This site asks a binder to cover exposed nonpolar side chains, find partners for backbone groups and accommodate nearby charges, all on a surface made largely of loops. It belongs to a DUF397 domain-containing protein from Streptomyces, and the binder is a nanobody. All structures and outcomes here are computed, and none has been tested by experiment.

Target: MKAQEPSTNLYDRSVEGDFSYLCNGNGTEESMESCLSLAQLNGGGYAIRDTKAEGAGRELRGTSSELLSFAQHVIDKVGPSATA

Starting nanobody: EVQLVESGGGLVQPGGSLRLSCAASGYTGTFNLMGWYRQAPGKGREFVAAIYSSGRPEYADSVKGRFTISRDNSKNTVYLQMNSLRAEDTAVYYCAAFRFGSSEESYWGQGTQVTVSS

Predicted complex (target, then binder):
């Protein structure tokens, strides 16, 4: 039992590298005023952060499966198949 | 190393005014967002006001019209003018600065006490 097992608590895992910003449609990279951001966790999963002042300093974490499901639901609601 | 130092807190009567200041040292760039977050005894930390490097301010609904935020990017300093203070504004006020894009995104001050009582 000497191998490093990733924690089952995603919030105990370290973040791998830097966050990528998802500023589609509302901000510039310079302003960074309305972005969600995403980074991979060491051991799997992802962290999501927010540049909006109300959400700055907060974070959500999810497994890869959770993020995939979330992304598909968003595509279904607002993507090419939606009426908007 | 980055250090944020708050000043301007104190004891004030209801209806009074205070001006908070926060200076960041040890950082040569411009923070994307600087602002103020507060925590009353027994409560979680809540957003008060913040201002982006563009100059665009954001306020919590509870302080709109009473508080004014401003920043001086050349000094990495943020100011909060608090007018018409109420007892419910009593809290420790923390300065925060954010550099979005790195794993070390946020820096926090030690807090300054604001007490509003008659």
């Amino acid at each position: 039992m000497k191998a490093q097992e990733p924690s089952t608590n995603l919030y105990d895992r370290s973040v791998e590298g830097d966050f990528s910003y998802l500023c589609n449609g509302n901000g510039t990279e310079e302003s960074m005023e309305s972005c969600l951001s995403l980074a991979q966790l060491n051991g799997g999963g992802y962290a999501i952060r927010d540049t909006k002042a109300e959400g700055a300093g907060r974070e959500l974490r999810g497994t890869s499966s959770e993020l995939l499901s979330f992304a598909q639901h968003v595509i279904d609601k607002v993507g090419p198949s939606a009426t908007a | 190393e980055v250090q944020l130092v708050e000043s301007g807190g104190g004891l004030v009567q209801p209806g009074g005014s205070l001006r908070l200041s926060c200076a960041a040292s040890g950082y040569t760039g411009t923070f994307n967002l600087m602002g103020w977050y507060r925590q009353a005894p027994g409560k979680g930390r809540e957003f008060v006001a913040a201002i982006y490097s563009s100059g665009r301010p954001e306020y919590a609904d509870s302080v709109k019209g009473r508080f004014t935020i401003s920043r001086d990017n050349s000094k990495n300093t943020v100011y909060l003018q608090m007018n018409s203070l109420r007892a419910e504004d009593t809290a420790v006020y923390y300065c925060a600065a954010f550099r979005f894009g790195s794993s070390e995104e946020s820096y926090w001050g030690q807090g300054t006490q604001v007490t509003v009582s008659s």

Residues are numbered sequentially along each chain, not by an antibody scheme. Each design makes one change to the binder and is compared with the best design so far, initially the starting nanobody.

## Design 1: position 98

Q: What does arginine in place of Phe98 do?

A: It is predicted to be severely damaging. Phe98, in CDR3, rests against the target's Ala56, whereas the arginine design has no reliable binding pose. A charged group probably suits this small nonpolar contact poorly.

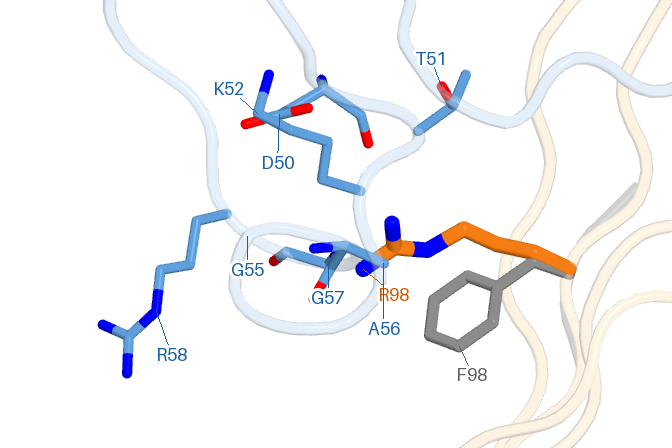
Arginine (orange) in place of Phe98 (gray), overlaid on the earlier pose near target Ala56 and Gly57 (blue). These views use one predicted model apiece and draw its polar contacts as dashes; the text goes by what most predictions agree on, which may be fewer bonds.

## Design 2: position 100

Q: How does methionine in place of Phe100 fare?

A: Severe damage is predicted. This CDR3 ring lies against the target's Tyr21, Met32, Thr51 and Ala56, and methionine yields no convincing complex. Being hydrophobic seems insufficient without the ring's broad, rigid shape.

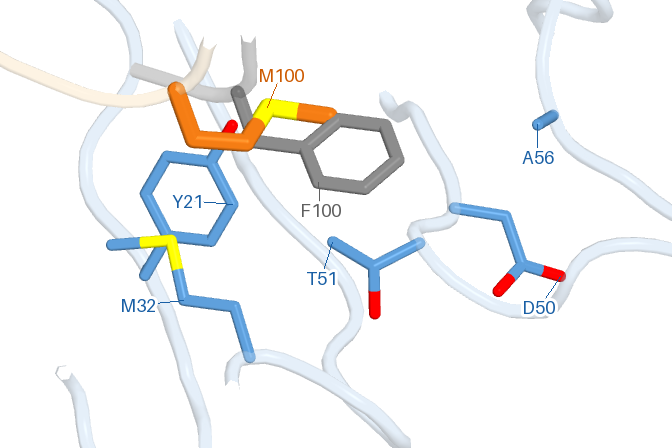
Methionine in place of Phe100, overlaid on the earlier pose beside target Tyr21, Met32 and Thr51.

## Design 3: position 100

Q: What about alanine in place of Phe100?

A: This too is predicted to be severely damaging, and no dependable pose emerges. A methyl group presumably leaves much of the same patch uncovered.

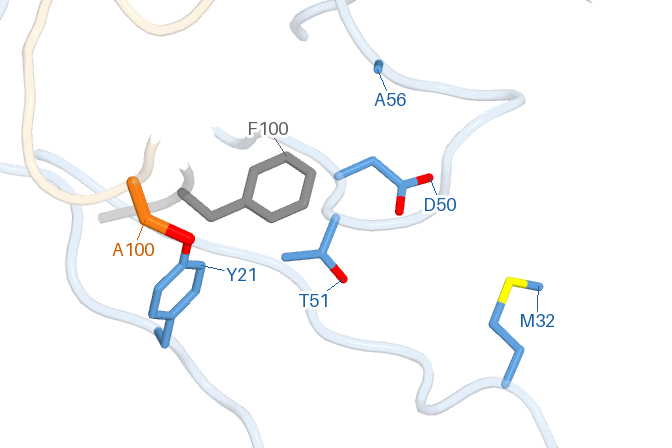
Alanine in place of Phe100, with target Tyr21, Met32 and Thr51.

## Design 4: position 58

Q: What follows from arginine in place of Glu58?

A: The change is predicted to be plainly advantageous and is carried forward. In CDR2, Glu58 touches the target's Ala53 but sits near the like-charged Glu54. Arginine keeps the Ala53 contact and turns likely repulsion into a salt bridge.

Elsewhere, the binder's Arg45 backbone gains a hydrogen bond to the target's own Arg58. Binder Glu104 meets target Phe19 and Tyr21, while binder Glu105 releases Tyr21 and Arg49.

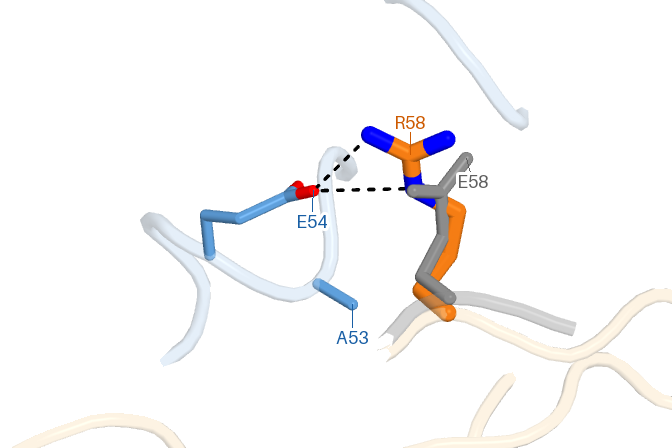
Arginine in place of Glu58, with target Ala53 and Glu54.

## Design 5: position 52

Q: What happens with glycine in place of Tyr52?

A: It is predicted to be severely damaging. Tyr52, in CDR2, leans on the target's Glu33 and hydrogen-bonds to the backbone of Thr51 and Ala53. Glycine has no side chain for either job, and the pose becomes uncertain.

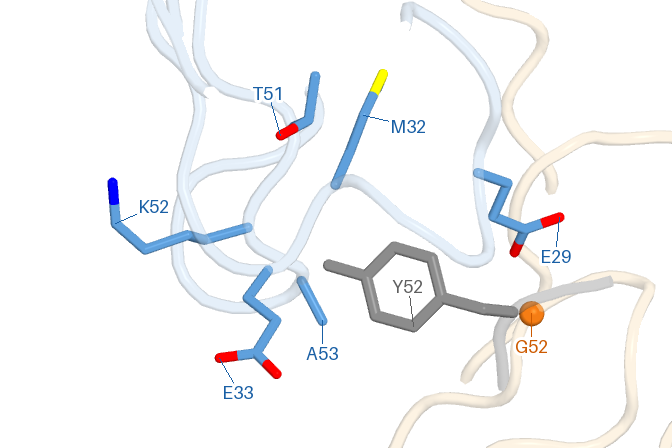
Glycine in place of Tyr52, with target Glu33, Thr51 and Ala53.

## Design 6: position 52

Q: How does tryptophan in place of Tyr52 compare?

A: The prediction is again one of severe damage. Tryptophan contacts the target's Met32, Glu33 and Thr51 but loses tyrosine's hydrogen bonds, suggesting that aromatic bulk cannot replace a well-placed hydroxyl. Binder Ser54 also releases target Glu33, and binder Arg45 and Glu104 lose contacts.

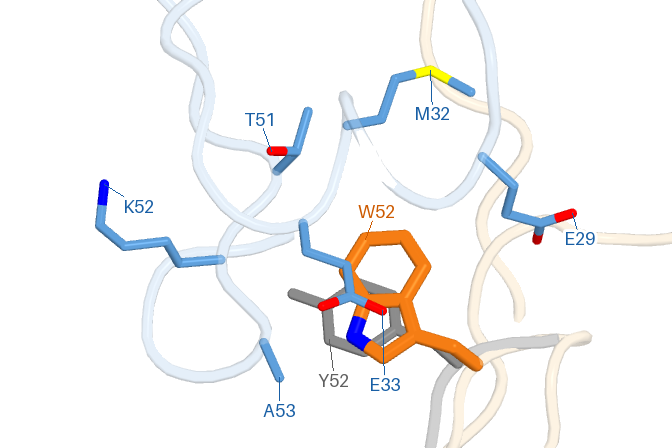
Tryptophan in place of Tyr52, with target Met32, Glu33 and Thr51.

## Design 7: position 52

Q: And lysine in place of Tyr52?

A: Lysine is predicted to be severely damaging. Although its charge could complement the target's Glu33, no credible pose results. A flexible chain probably cannot reproduce the ring's packing and hydrogen-bond geometry.

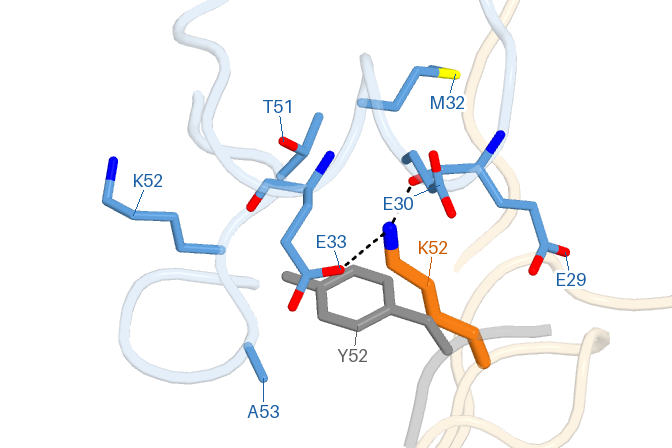
Lysine in place of Tyr52, with target Glu33, Thr51 and Ala53.

## Design 8: position 52

Q: What does serine in place of Tyr52 do?

A: Severe damage is predicted, with the binder's placement unresolved. Serine keeps a hydroxyl, but likely holds it too far from the target backbone that tyrosine reaches.

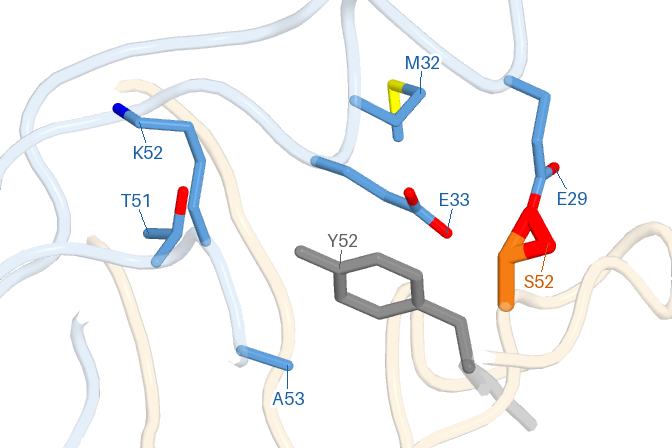
Serine in place of Tyr52, with target Glu33, Thr51 and Ala53.

## Design 9: position 100

Q: With Arg58 in the binder, how does alanine in place of Phe100 fare?

A: It is predicted to be severely damaging here as well. Alanine touches the target's Tyr21 and hydrogen-bonds to it through its backbone, but abandons Met32 and Thr51. Binder Ser103 and Glu105 pick up target Arg49, while binder Arg45 and Glu104 lose contacts. The new polar links apparently cannot make up for the ring.

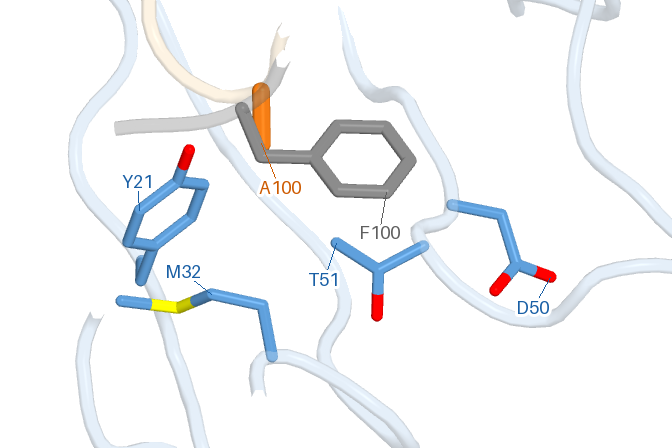
Alanine in place of Phe100, with target Tyr21, Met32 and Thr51.

## Design 10: position 56

Q: What comes of methionine in place of Arg56?

A: This CDR2 change is predicted to be severely damaging. Arginine lies along the target's Glu33 and forms a salt bridge with it. Neutral methionine makes no lasting contact, so the charge probably matters. CDR3 also rearranges: Glu104 leaves target Phe19, Tyr21 and Arg49, while Phe100's backbone bonds to Tyr21 and Glu105 pairs with Arg49.

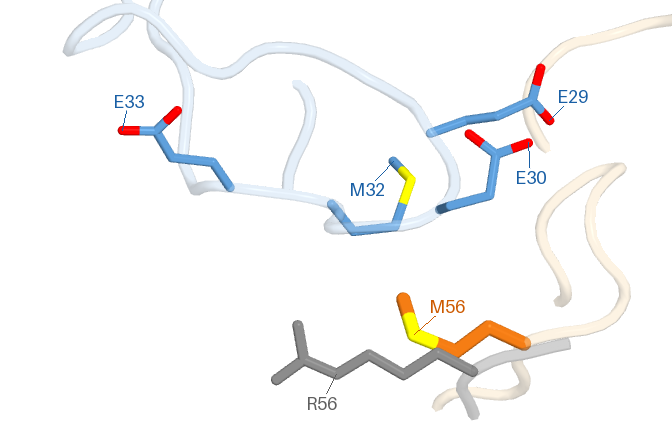
Methionine in place of Arg56, with target Glu29, Glu30 and Glu33.

## Design 11: position 101

Q: What is the effect of lysine in place of Gly101?

A: It is predicted to be tolerated, with no clear gain, and is not kept. Lysine preserves this CDR3 position's backbone hydrogen bond to target Tyr21 and adds packing against Tyr21 and Met32. Binder Glu105 takes over Tyr21 and Arg49 from Glu104, which also leaves Phe19, so gains and losses may cancel.

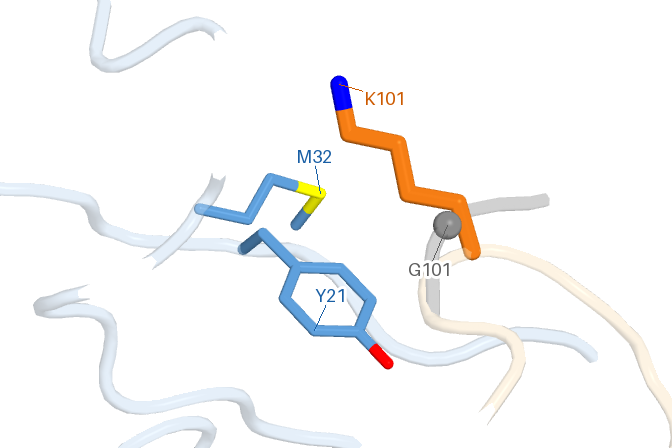
Lysine in place of Gly101, with target Tyr21 and Met32.

## Design 12: position 58

Q: How does asparagine in place of the binder's Arg58 perform?

A: The predicted effect is plainly damaging. Asparagine hydrogen-bonds to target Glu54 but gives up the salt bridge and the Ala53 contact. Arginine's charge and reach both seem useful.

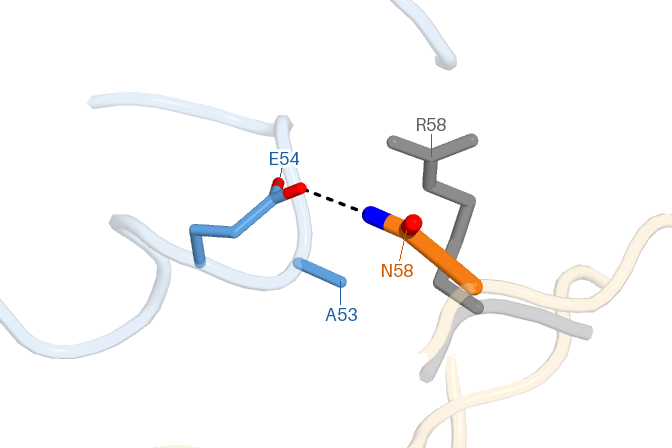
Asparagine in place of binder Arg58, with target Ala53 and Glu54.

## Design 13: position 104

Q: What does tyrosine in place of Glu104 do?

A: It is predicted to be plainly advantageous and joins Arg58 in the best design so far. This CDR3 glutamate touches target Phe19, hydrogen-bonds to Tyr21 and forms a salt bridge with Arg49. Tyrosine trades those polar links for packing across Phe19, Tyr21, Arg49 and Asp50, plus a hydrogen bond to Asp50's backbone. A ring plausibly suits these aromatic neighbors better.

Binder Ser102 also gains contact with target Asp18 and a backbone-to-backbone hydrogen bond with Phe19, and binder Tyr52 settles against Ala53.

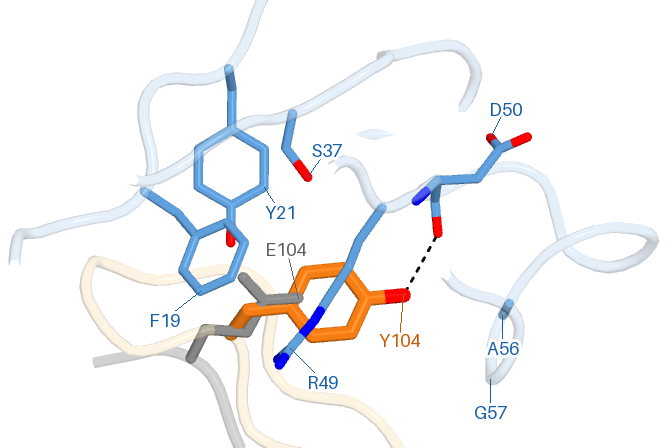
Tyrosine in place of Glu104, with target Phe19, Tyr21, Arg49 and Asp50.

## Design 14: position 52

Q: What about asparagine in place of Tyr52?

A: Asparagine is predicted to be severely damaging. It hydrogen-bonds to target Glu33 but, probably for lack of reach, loses tyrosine's packing and its links to the backbone of Glu33, Thr51 and Ala53. Binder Ser54 also releases Glu33, and binder Arg58 leaves Ala53.

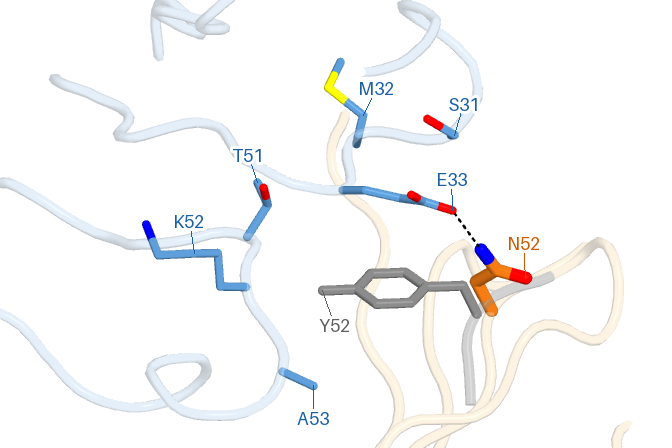
Asparagine in place of Tyr52, with target Glu33, Thr51 and Ala53.

## Design 15: position 103

Q: How does lysine in place of Ser103 fare?

A: The change is predicted to be tolerated, ranking about level, and serine stays. This CDR3 serine only grazes target Phe19 and Arg49. Lysine forms a salt bridge with Asp18, perhaps too exposed to add much, while binder Arg45 loses its backbone bond to target Arg58.

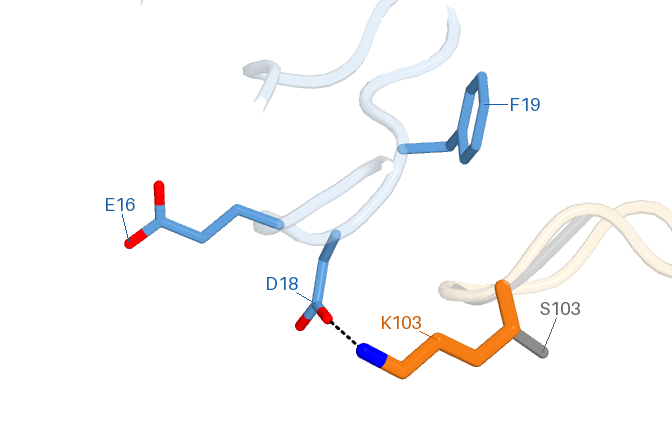
Lysine in place of Ser103, with target Asp18 and Phe19.

## Design 16: position 52

Q: With Tyr104 present, what does serine in place of Tyr52 do?

A: It is still predicted to be severely damaging, leaving no trustworthy pose. The added CDR3 contacts apparently cannot offset losing tyrosine's hold on target Glu33, Thr51 and Ala53.

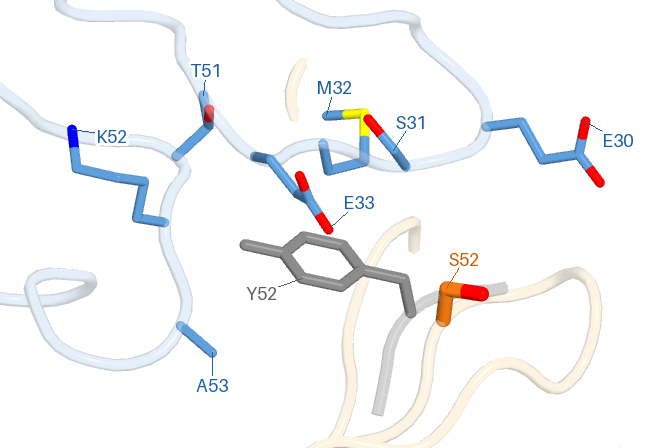
Serine in place of Tyr52, with target Glu33, Thr51 and Ala53.

## Design 17: position 103

Q: What follows from isoleucine in place of Ser103?

A: The prediction is plainly damaging. Isoleucine merely brushes target Tyr21 instead of Phe19 and Arg49. Binder Arg45 loses its backbone bond to target Arg58, but it also does so with lysine, so the contacts do not fully explain the result.

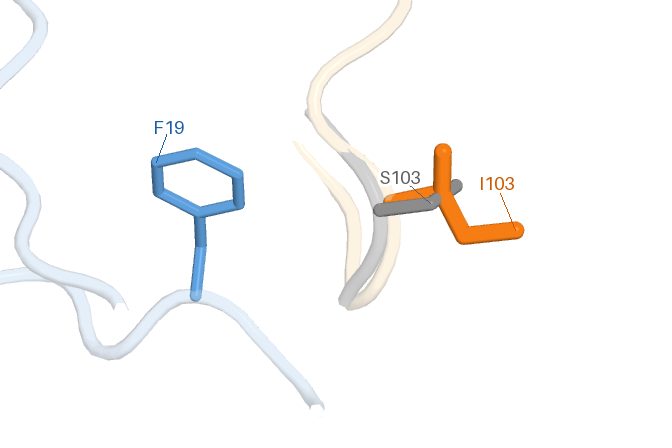
Isoleucine in place of Ser103, with target Phe19.

## What this target wants

The best design overall is design 13, with arginine in place of Glu58 and tyrosine in place of Glu104. It is predicted to be far better than the start, with moderate confidence in the modelled interface.

Final nanobody: EVQLVESGGGLVQPGGSLRLSCAASGYTGTFNLMGWYRQAPGKGREFVAAIYSSGRPRYADSVKGRFTISRDNSKNTVYLQMNSLRAEDTAVYYCAAFRFGSSYESYWGQGTQVTVSS

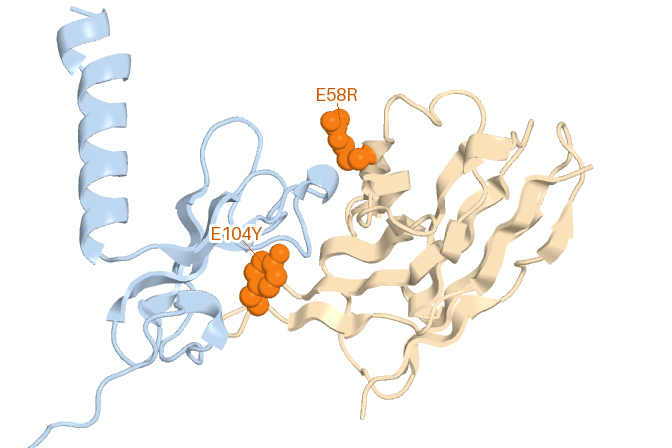
The final complex, with the target pale blue, the binder pale orange and the changed side chains as orange spheres.

The predictions favor aromatic side chains at the heart of the binder's interface. Tyr52 combines packing with hydrogen bonds to the target backbone, and no tested substitute comes close. Phe98 covers target Ala56 and Gly57, Phe100 covers Tyr21, Met32 and Thr51, and Tyr104 spans Phe19, Tyr21, Arg49 and Asp50.

They also favor arginine at binder positions 56 and 58, facing target Glu33 and Glu54. Positions 101 and 103 accept lysine without clear benefit, so an extra contact need not mean a better design.

The predictions argue against replacing Tyr52 or Phe100, putting arginine at 98 or isoleucine at 103, and facing the target's Glu33 or Glu54 with a neutral or acidic side chain where arginine can reach.